Side-chain recognition between a nanobody and a YlbF family regulator

The target was a YlbF family regulator from Oscillospiraceae: MQDIMDKAKELGIMIAESEEFKAFKLAEANQLDDKEAVELMMEYHTTREDLTKKASNPDITKEEFEVIQNDAKAAFEKIMANRSIAAYVDAQQNFSNLMSKINGILGYYVSGKDNEEGCTGSCSSCGGCHH

The starting binder was a nanobody (VHH): QVQLVESGGGLVQAGGSLRLSCTASGRTSSIIMWAWFRQAPGKEREFLATVVIRKDRTYYMDSVKGRFTISRDKGKNTVYLQMDSLKPEDTAVYYCTALLKWFIGTFYWGQGTQVTVSS

A model of the two together, with the target as the first chain:
Amino acid sequence: MQDIMDKAKELGIMIAESEEFKAFKLAEANQLDDKEAVELMMEYHTTREDLTKKASNPDITKEEFEVIQNDAKAAFEKIMANRSIAAYVDAQQNFSNLMSKINGILGYYVSGKDNEEGCTGSCSSCGGCHH
Amino acid sequence: QVQLVESGGGLVQAGGSLRLSCTASGRTSSIIMWAWFRQAPGKEREFLATVVIRKDRTYYMDSVKGRFTISRDKGKNTVYLQMDSLKPEDTAVYYCTALLKWFIGTFYWGQGTQVTVSS
């Protein structure tokens, strides 16, 4: 009677009405209206690109890589001092957790419960056990 | 998944104007903001201006505020940078960028277009 597409539509509506999604969209709008947040994110993206380029050097030493890791951490900490960005990161994490749970449920039934013929590993998800 | 093509660069006298264009193709419906950067020889890339899609909010760095205007054409997936009152120090390669995800996204970049302002 009800086809798979009707159920997918119902799920999509419920996700869009969830508190996680609403909070995520509000936090997104708030930081995009925050001039400081926009400027910090422009700087952050440029810094991350420069650090990624340095990290891809085939001759990189362990010490150089550790400096790059510390610089990446410092760049992230700088943007997190902005309240709008911090609120967005938190809201994004909460929404991402909701979507991860939903995807886990879907994966469970598509791959079969515990994968009676396929996956024999003891893990919280088949994706986490694979080689 | 987004490709950007810039045009409109060239030579211009100080005090003159240029209009840069940047057109996107690919998964353009997920773009959340456009930006212009520039890089002069021997210097780091400098952020200039951005337009945030949801409200068409624009932000400008002080070095170009009042002289440069960012705008976009929703129907053509195109962003513009109108540059007026150009100065020799505006000489640089200008890059269009698009950002698809605010925090974890990567800027998609065009190839750049040279702007040279003679005194």

Residues are numbered sequentially along each chain, without an antibody numbering scheme. All structures and binding outcomes were computed from models of the complex, and none was measured.

The site was almost entirely helical. Target M42 lay against binder M33, A35, F37, F47 and F107. From CDR3, W102 and F103 covered a largely hydrophobic patch around target M41 and Y88. Y59 of CDR2 hydrogen-bonded to the target backbone, and framework R45 formed a salt bridge with target E49.

Round 1 combined M33L in CDR1 with F103L in CDR3. Predicted affinity rose, and both edits were kept. Binder L33 packed against target M42, as the methionine had. F103 had touched target M41, F76, I79, Y88 and V89, whereas the smaller leucine retained M41 and Y88 and made a hydrogen bond from its backbone to target R48. The loop may have seated better, but neither edit could be credited alone.

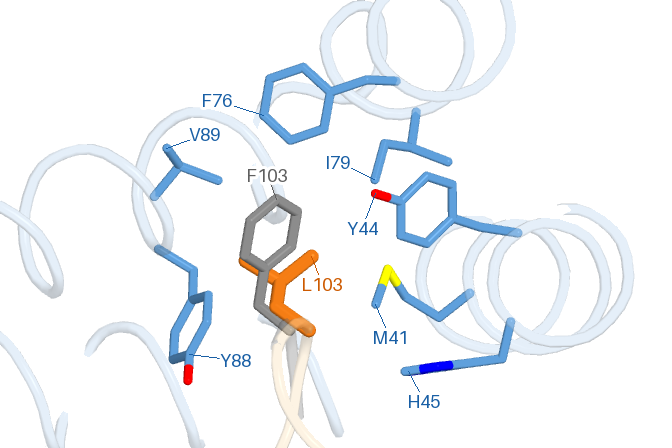
F103L near target M41, F76, I79 and Y88, with the old side chain in gray, the new one in orange and target residues in blue. Throughout, dashed lines are the polar contacts of just the one model drawn; some don't hold up in repeat predictions, and the text doesn't count them.

Round 2 tried Y59H, and predicted affinity was lower than for the best design so far. The tyrosine had hydrogen-bonded to the backbone of target L32 and D33 while resting against K35 and V38. The histidine variant could not be placed reliably. Its shorter side chain perhaps failed to span both sets of partners.

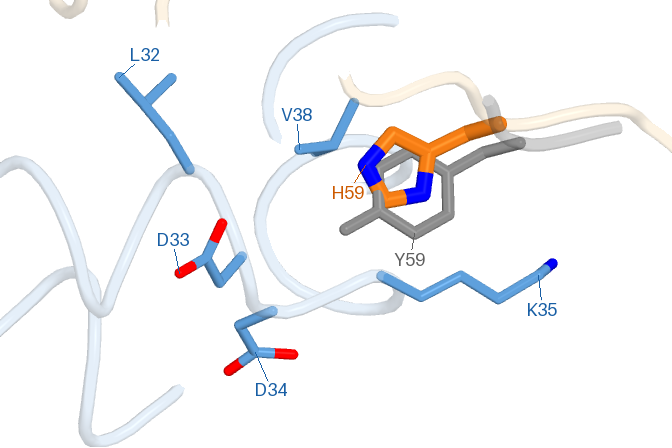
Y59H beside target L32, D33, K35 and V38.

In round 3, F107L increased predicted affinity and was carried forward. Leucine preserved the phenylalanine's packing against target M42 and H45, and both its backbone and neighboring binder T106 gained hydrogen bonds to target E49. An aromatic ring was apparently unnecessary here, and a smaller hydrophobic group may have let the main chain approach more closely.

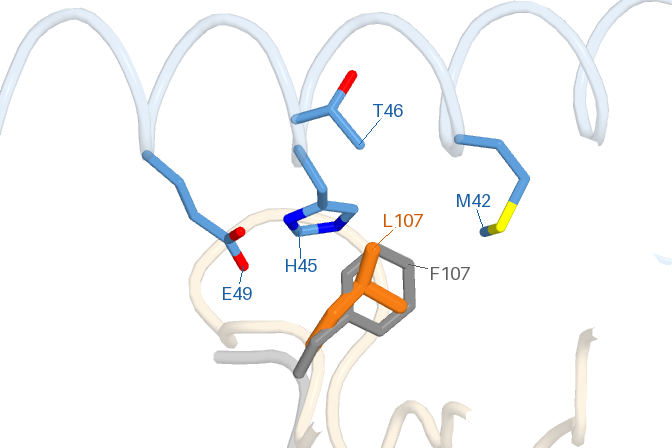
F107L with target M42, H45, T46 and E49.

Round 4 introduced R54I in CDR2, and predicted affinity fell. Arginine had lain along target A29 and L32 and formed a salt bridge with D33. Isoleucine only grazed L32, and the bond from binder T106 to target E49 also disappeared. This spot seemed to suit a long side chain ending in a positive charge, and R54 stayed.

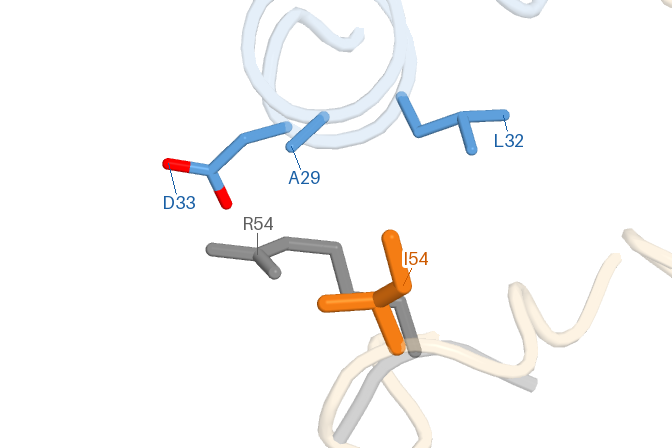
R54I next to target A29, L32 and D33.

With I32L in round 5, predicted affinity was about the same. Neither isomer made steady contact with the target from this CDR1 position, so moving the branch point probably mattered little. The edit was not kept.

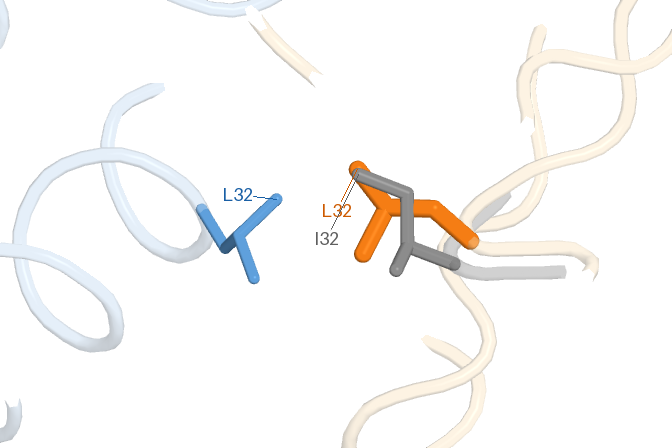
Binder edit I32L near target L32.

Round 6, W34M in CDR1, left predicted affinity essentially unchanged and was set aside. Neither side chain engaged the target consistently. Binder R54 lost its contacts with target A29 and D33 while binder K55 took up a salt bridge to D33, so one ion pair may have compensated for the other.

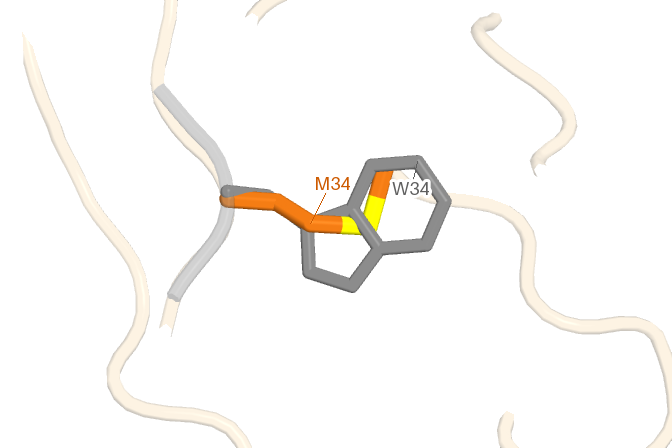
W34M, with no target residue near enough to be drawn.

Round 7 tested Y59K, and predicted affinity fell sharply. The modeling gave no dependable pose, leaving the new contacts unknown. Lysine can donate hydrogen bonds, but it is flexible and costly to desolvate, and it presumably could not replace the ring that had lain against target K35 and V38.

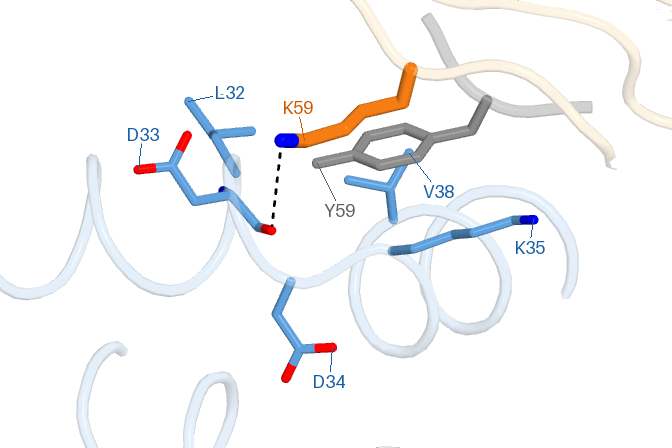
Y59K beside target L32, D33, K35 and V38.

After A35V in round 8, predicted affinity was far lower. The CDR1 alanine had made only light contact with target M42, and the valine variant had no reliable placement. Because other binder side chains already surrounded M42, two extra methyl groups may have crowded the pocket or disturbed the nanobody's own packing.

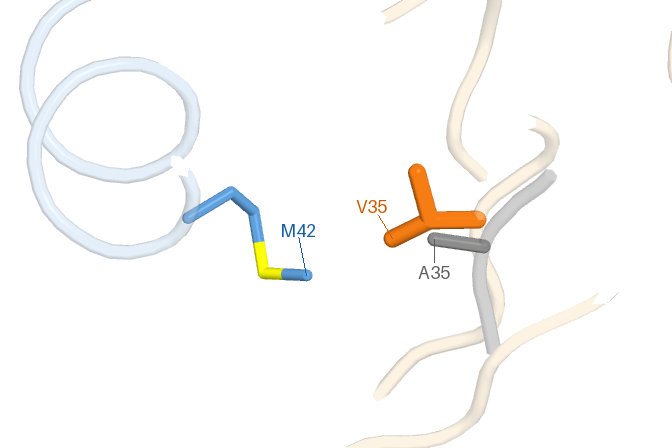
A35V next to target M42.

Round 9 made the edit L103V, which decreased predicted affinity. Valine still met target M41 and Y88 and added V89, but the backbone hydrogen bond to target R48 was gone. Binder R45 and T106 also lost their respective contacts with target T46 and E49. A shorter residue branching next to the main chain may have reached the patch only by shifting the loop.

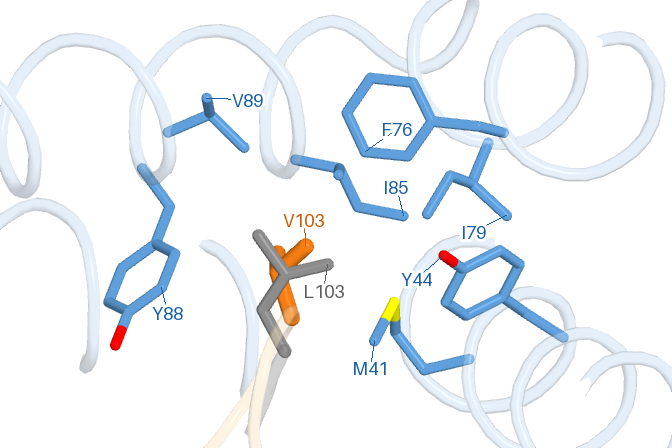
L103V among target M41, Y88 and V89.

In round 10, W102E lowered predicted affinity by a wide margin. Tryptophan had packed against target Q31, L32, A37, V38, M41 and Y88, with a hydrogen bond to Q31 and another from its backbone to H45. Glutamate merely brushed Y88. Binder L103 moved from target M41 and Y88 to Q92, and binder G105 lost its bond to target H45. A small charged group appeared unable to fill this broad, mostly nonpolar surface or hold CDR3 in place.

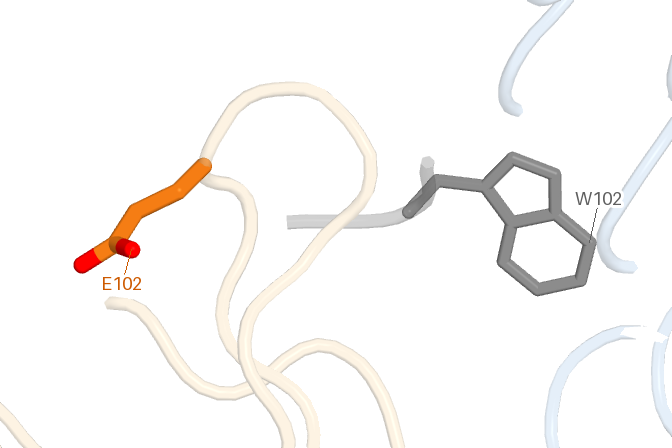
W102E, with the old binder laid onto the new pose and no target residue close enough to draw.

Round 11 tried L103Y, and predicted affinity decreased. Tyrosine made no lasting target contact, giving up the leucine's packing and backbone bond, and binder R45 and T106 lost the same contacts as with valine. Since phenylalanine had occupied this patch at the start, the added hydroxyl may have been the obstacle. Leucine remained.

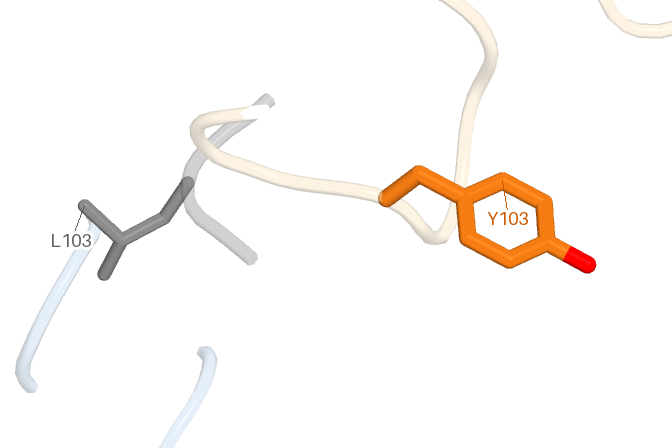
L103Y, with the old binder superimposed on the new pose and no target residue within drawing range.

With I104S in round 12, predicted affinity was higher, and the edit joined the best design so far. Both residues made only glancing contact with target R48, and the bond from binder T106 to target E49 was lost, so the contacts did not explain the gain. Serine may simply have suited a position open to water. The result also suggested that the T106 bond was dispensable.

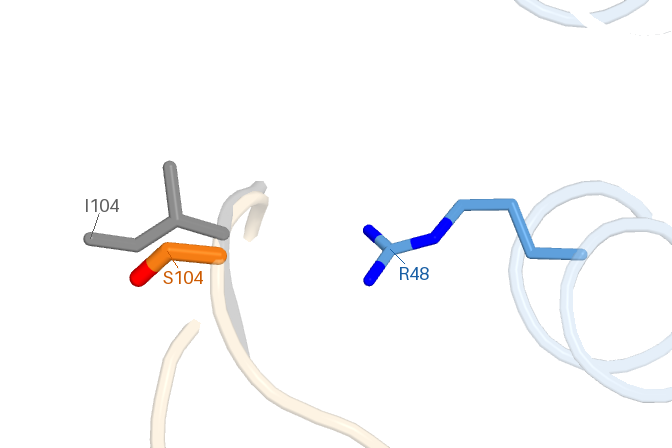
I104S near target R48.

Round 13 brought G105P, and predicted affinity fell steeply. The glycine backbone had hydrogen-bonded to target H45, whereas proline only skimmed H45, R48 and E49. Binder S104 picked up a backbone bond to H45 and binder L107 gained packing against target M42, but binder W109 lost its packing against E49. Proline lacks an amide hydrogen and restricts the main chain, and either property could have upset the loop.

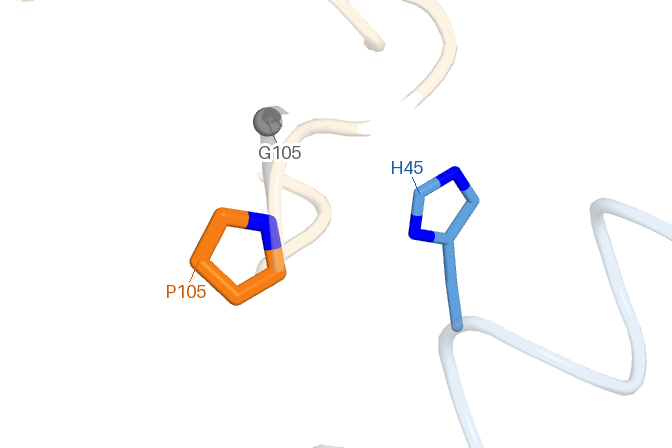
G105P near target H45, with the old binder laid onto the new pose.

In round 14, Y59R gave a much lower predicted affinity. Arginine kept the packing against target K35 and V38 and the bond to the D33 backbone, but not the bond to L32. Binder Y60 lost its backbone bond to target K35, and binder R45 its packing against target T46. Together with histidine and lysine, this suggested that the site depended on the particular geometry of tyrosine's ring and hydroxyl.

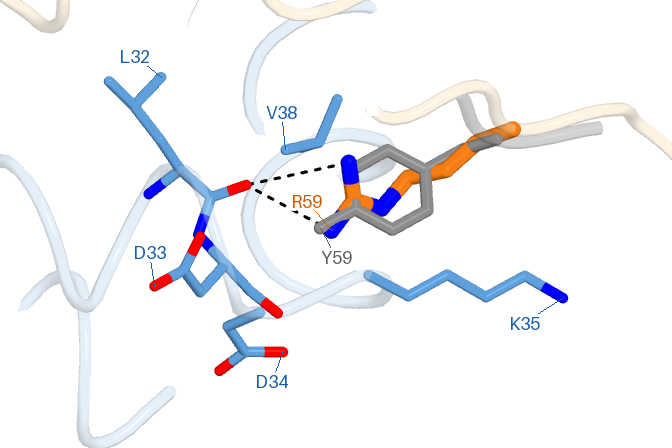
Y59R beside target L32, D33, K35 and V38.

Round 15 paired I32L with T106K. Predicted affinity held about level, and neither edit was adopted. Binder L32 grazed target E28, and K106, like the threonine, scarcely met target H45. Binder R57 lost a salt bridge to target D33, and binder R45 came near the like charge of target K53, costs perhaps offset by binder L107 packing against target M42.

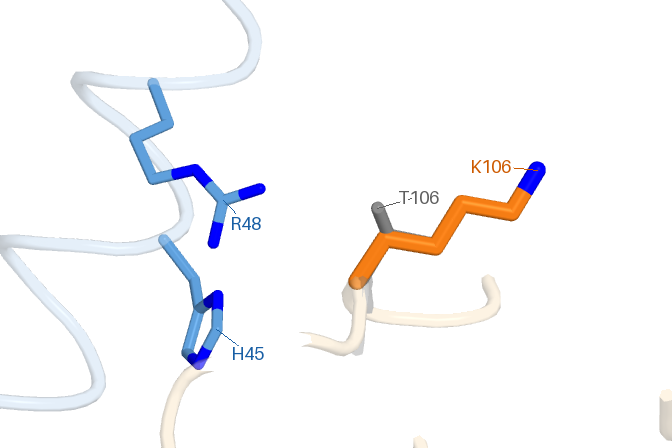
T106K with target H45 and R48.

Round 16 tested K55N in CDR2, with no appreciable change in predicted affinity. Lysine had lacked a steady partner, while asparagine hydrogen-bonded to target D33. Binder L107 gained contact with target M42, and binder K65 approached the similarly charged target K35. The new bond may have added little at an aspartate already paired with binder arginines, and K55 stayed.

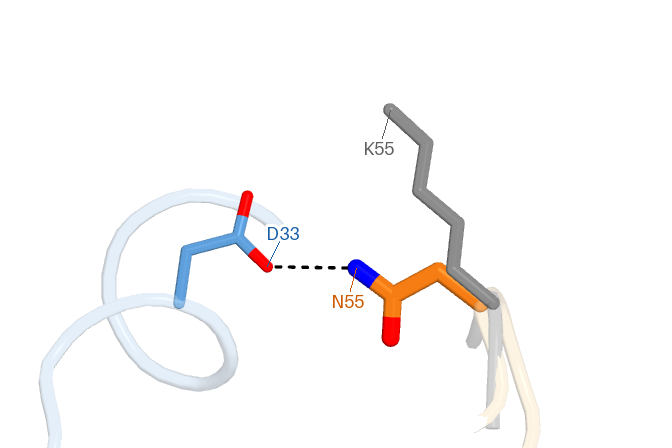
K55N next to target D33.

The best design overall came from round 12 and carried M33L, F103L, I104S and F107L. Its predicted affinity was far higher than that of the starting design, and its interface was modeled with moderate confidence.

Its sequence was: QVQLVESGGGLVQAGGSLRLSCTASGRTSSIILWAWFRQAPGKEREFLATVVIRKDRTYYMDSVKGRFTISRDKGKNTVYLQMDSLKPEDTAVYYCTALLKWLSGTLYWGQGTQVTVSS

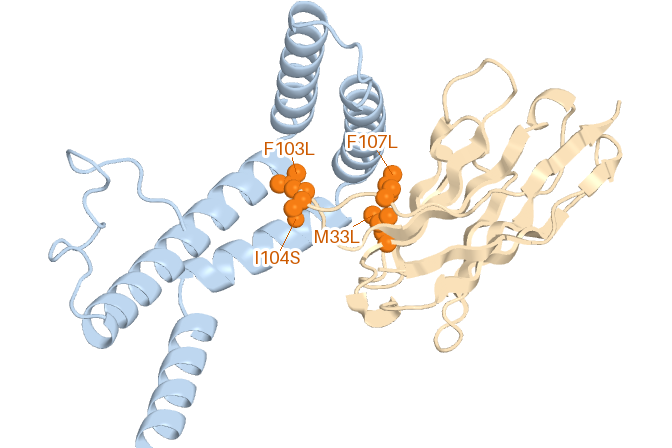
The whole final complex, with the target in pale blue, the binder in pale orange and the side chains that differ from the start as orange spheres.

Against this target, the predictions favored two aromatic anchors on the binder: W102 across the surface around target V38, M41 and Y88, and Y59 reaching the backbone of target L32 and D33. They preferred leucine at binder positions 103 and 107, serine over isoleucine at 104, and glycine over proline at 105. Target M42 sat against hydrophobic binder L33, F37 and F47, with a small residue favored at binder position 35. The target's acidic residues were met by binder arginines, R54 and R57 at D33 and R45 at E49 and D50, although only R54 was tested.

The changes to avoid in the binder, as predicted, were histidine or a positive charge at 59, an acid at 102, valine or tyrosine at 103, isoleucine at 54, added bulk at 35 and proline at 105.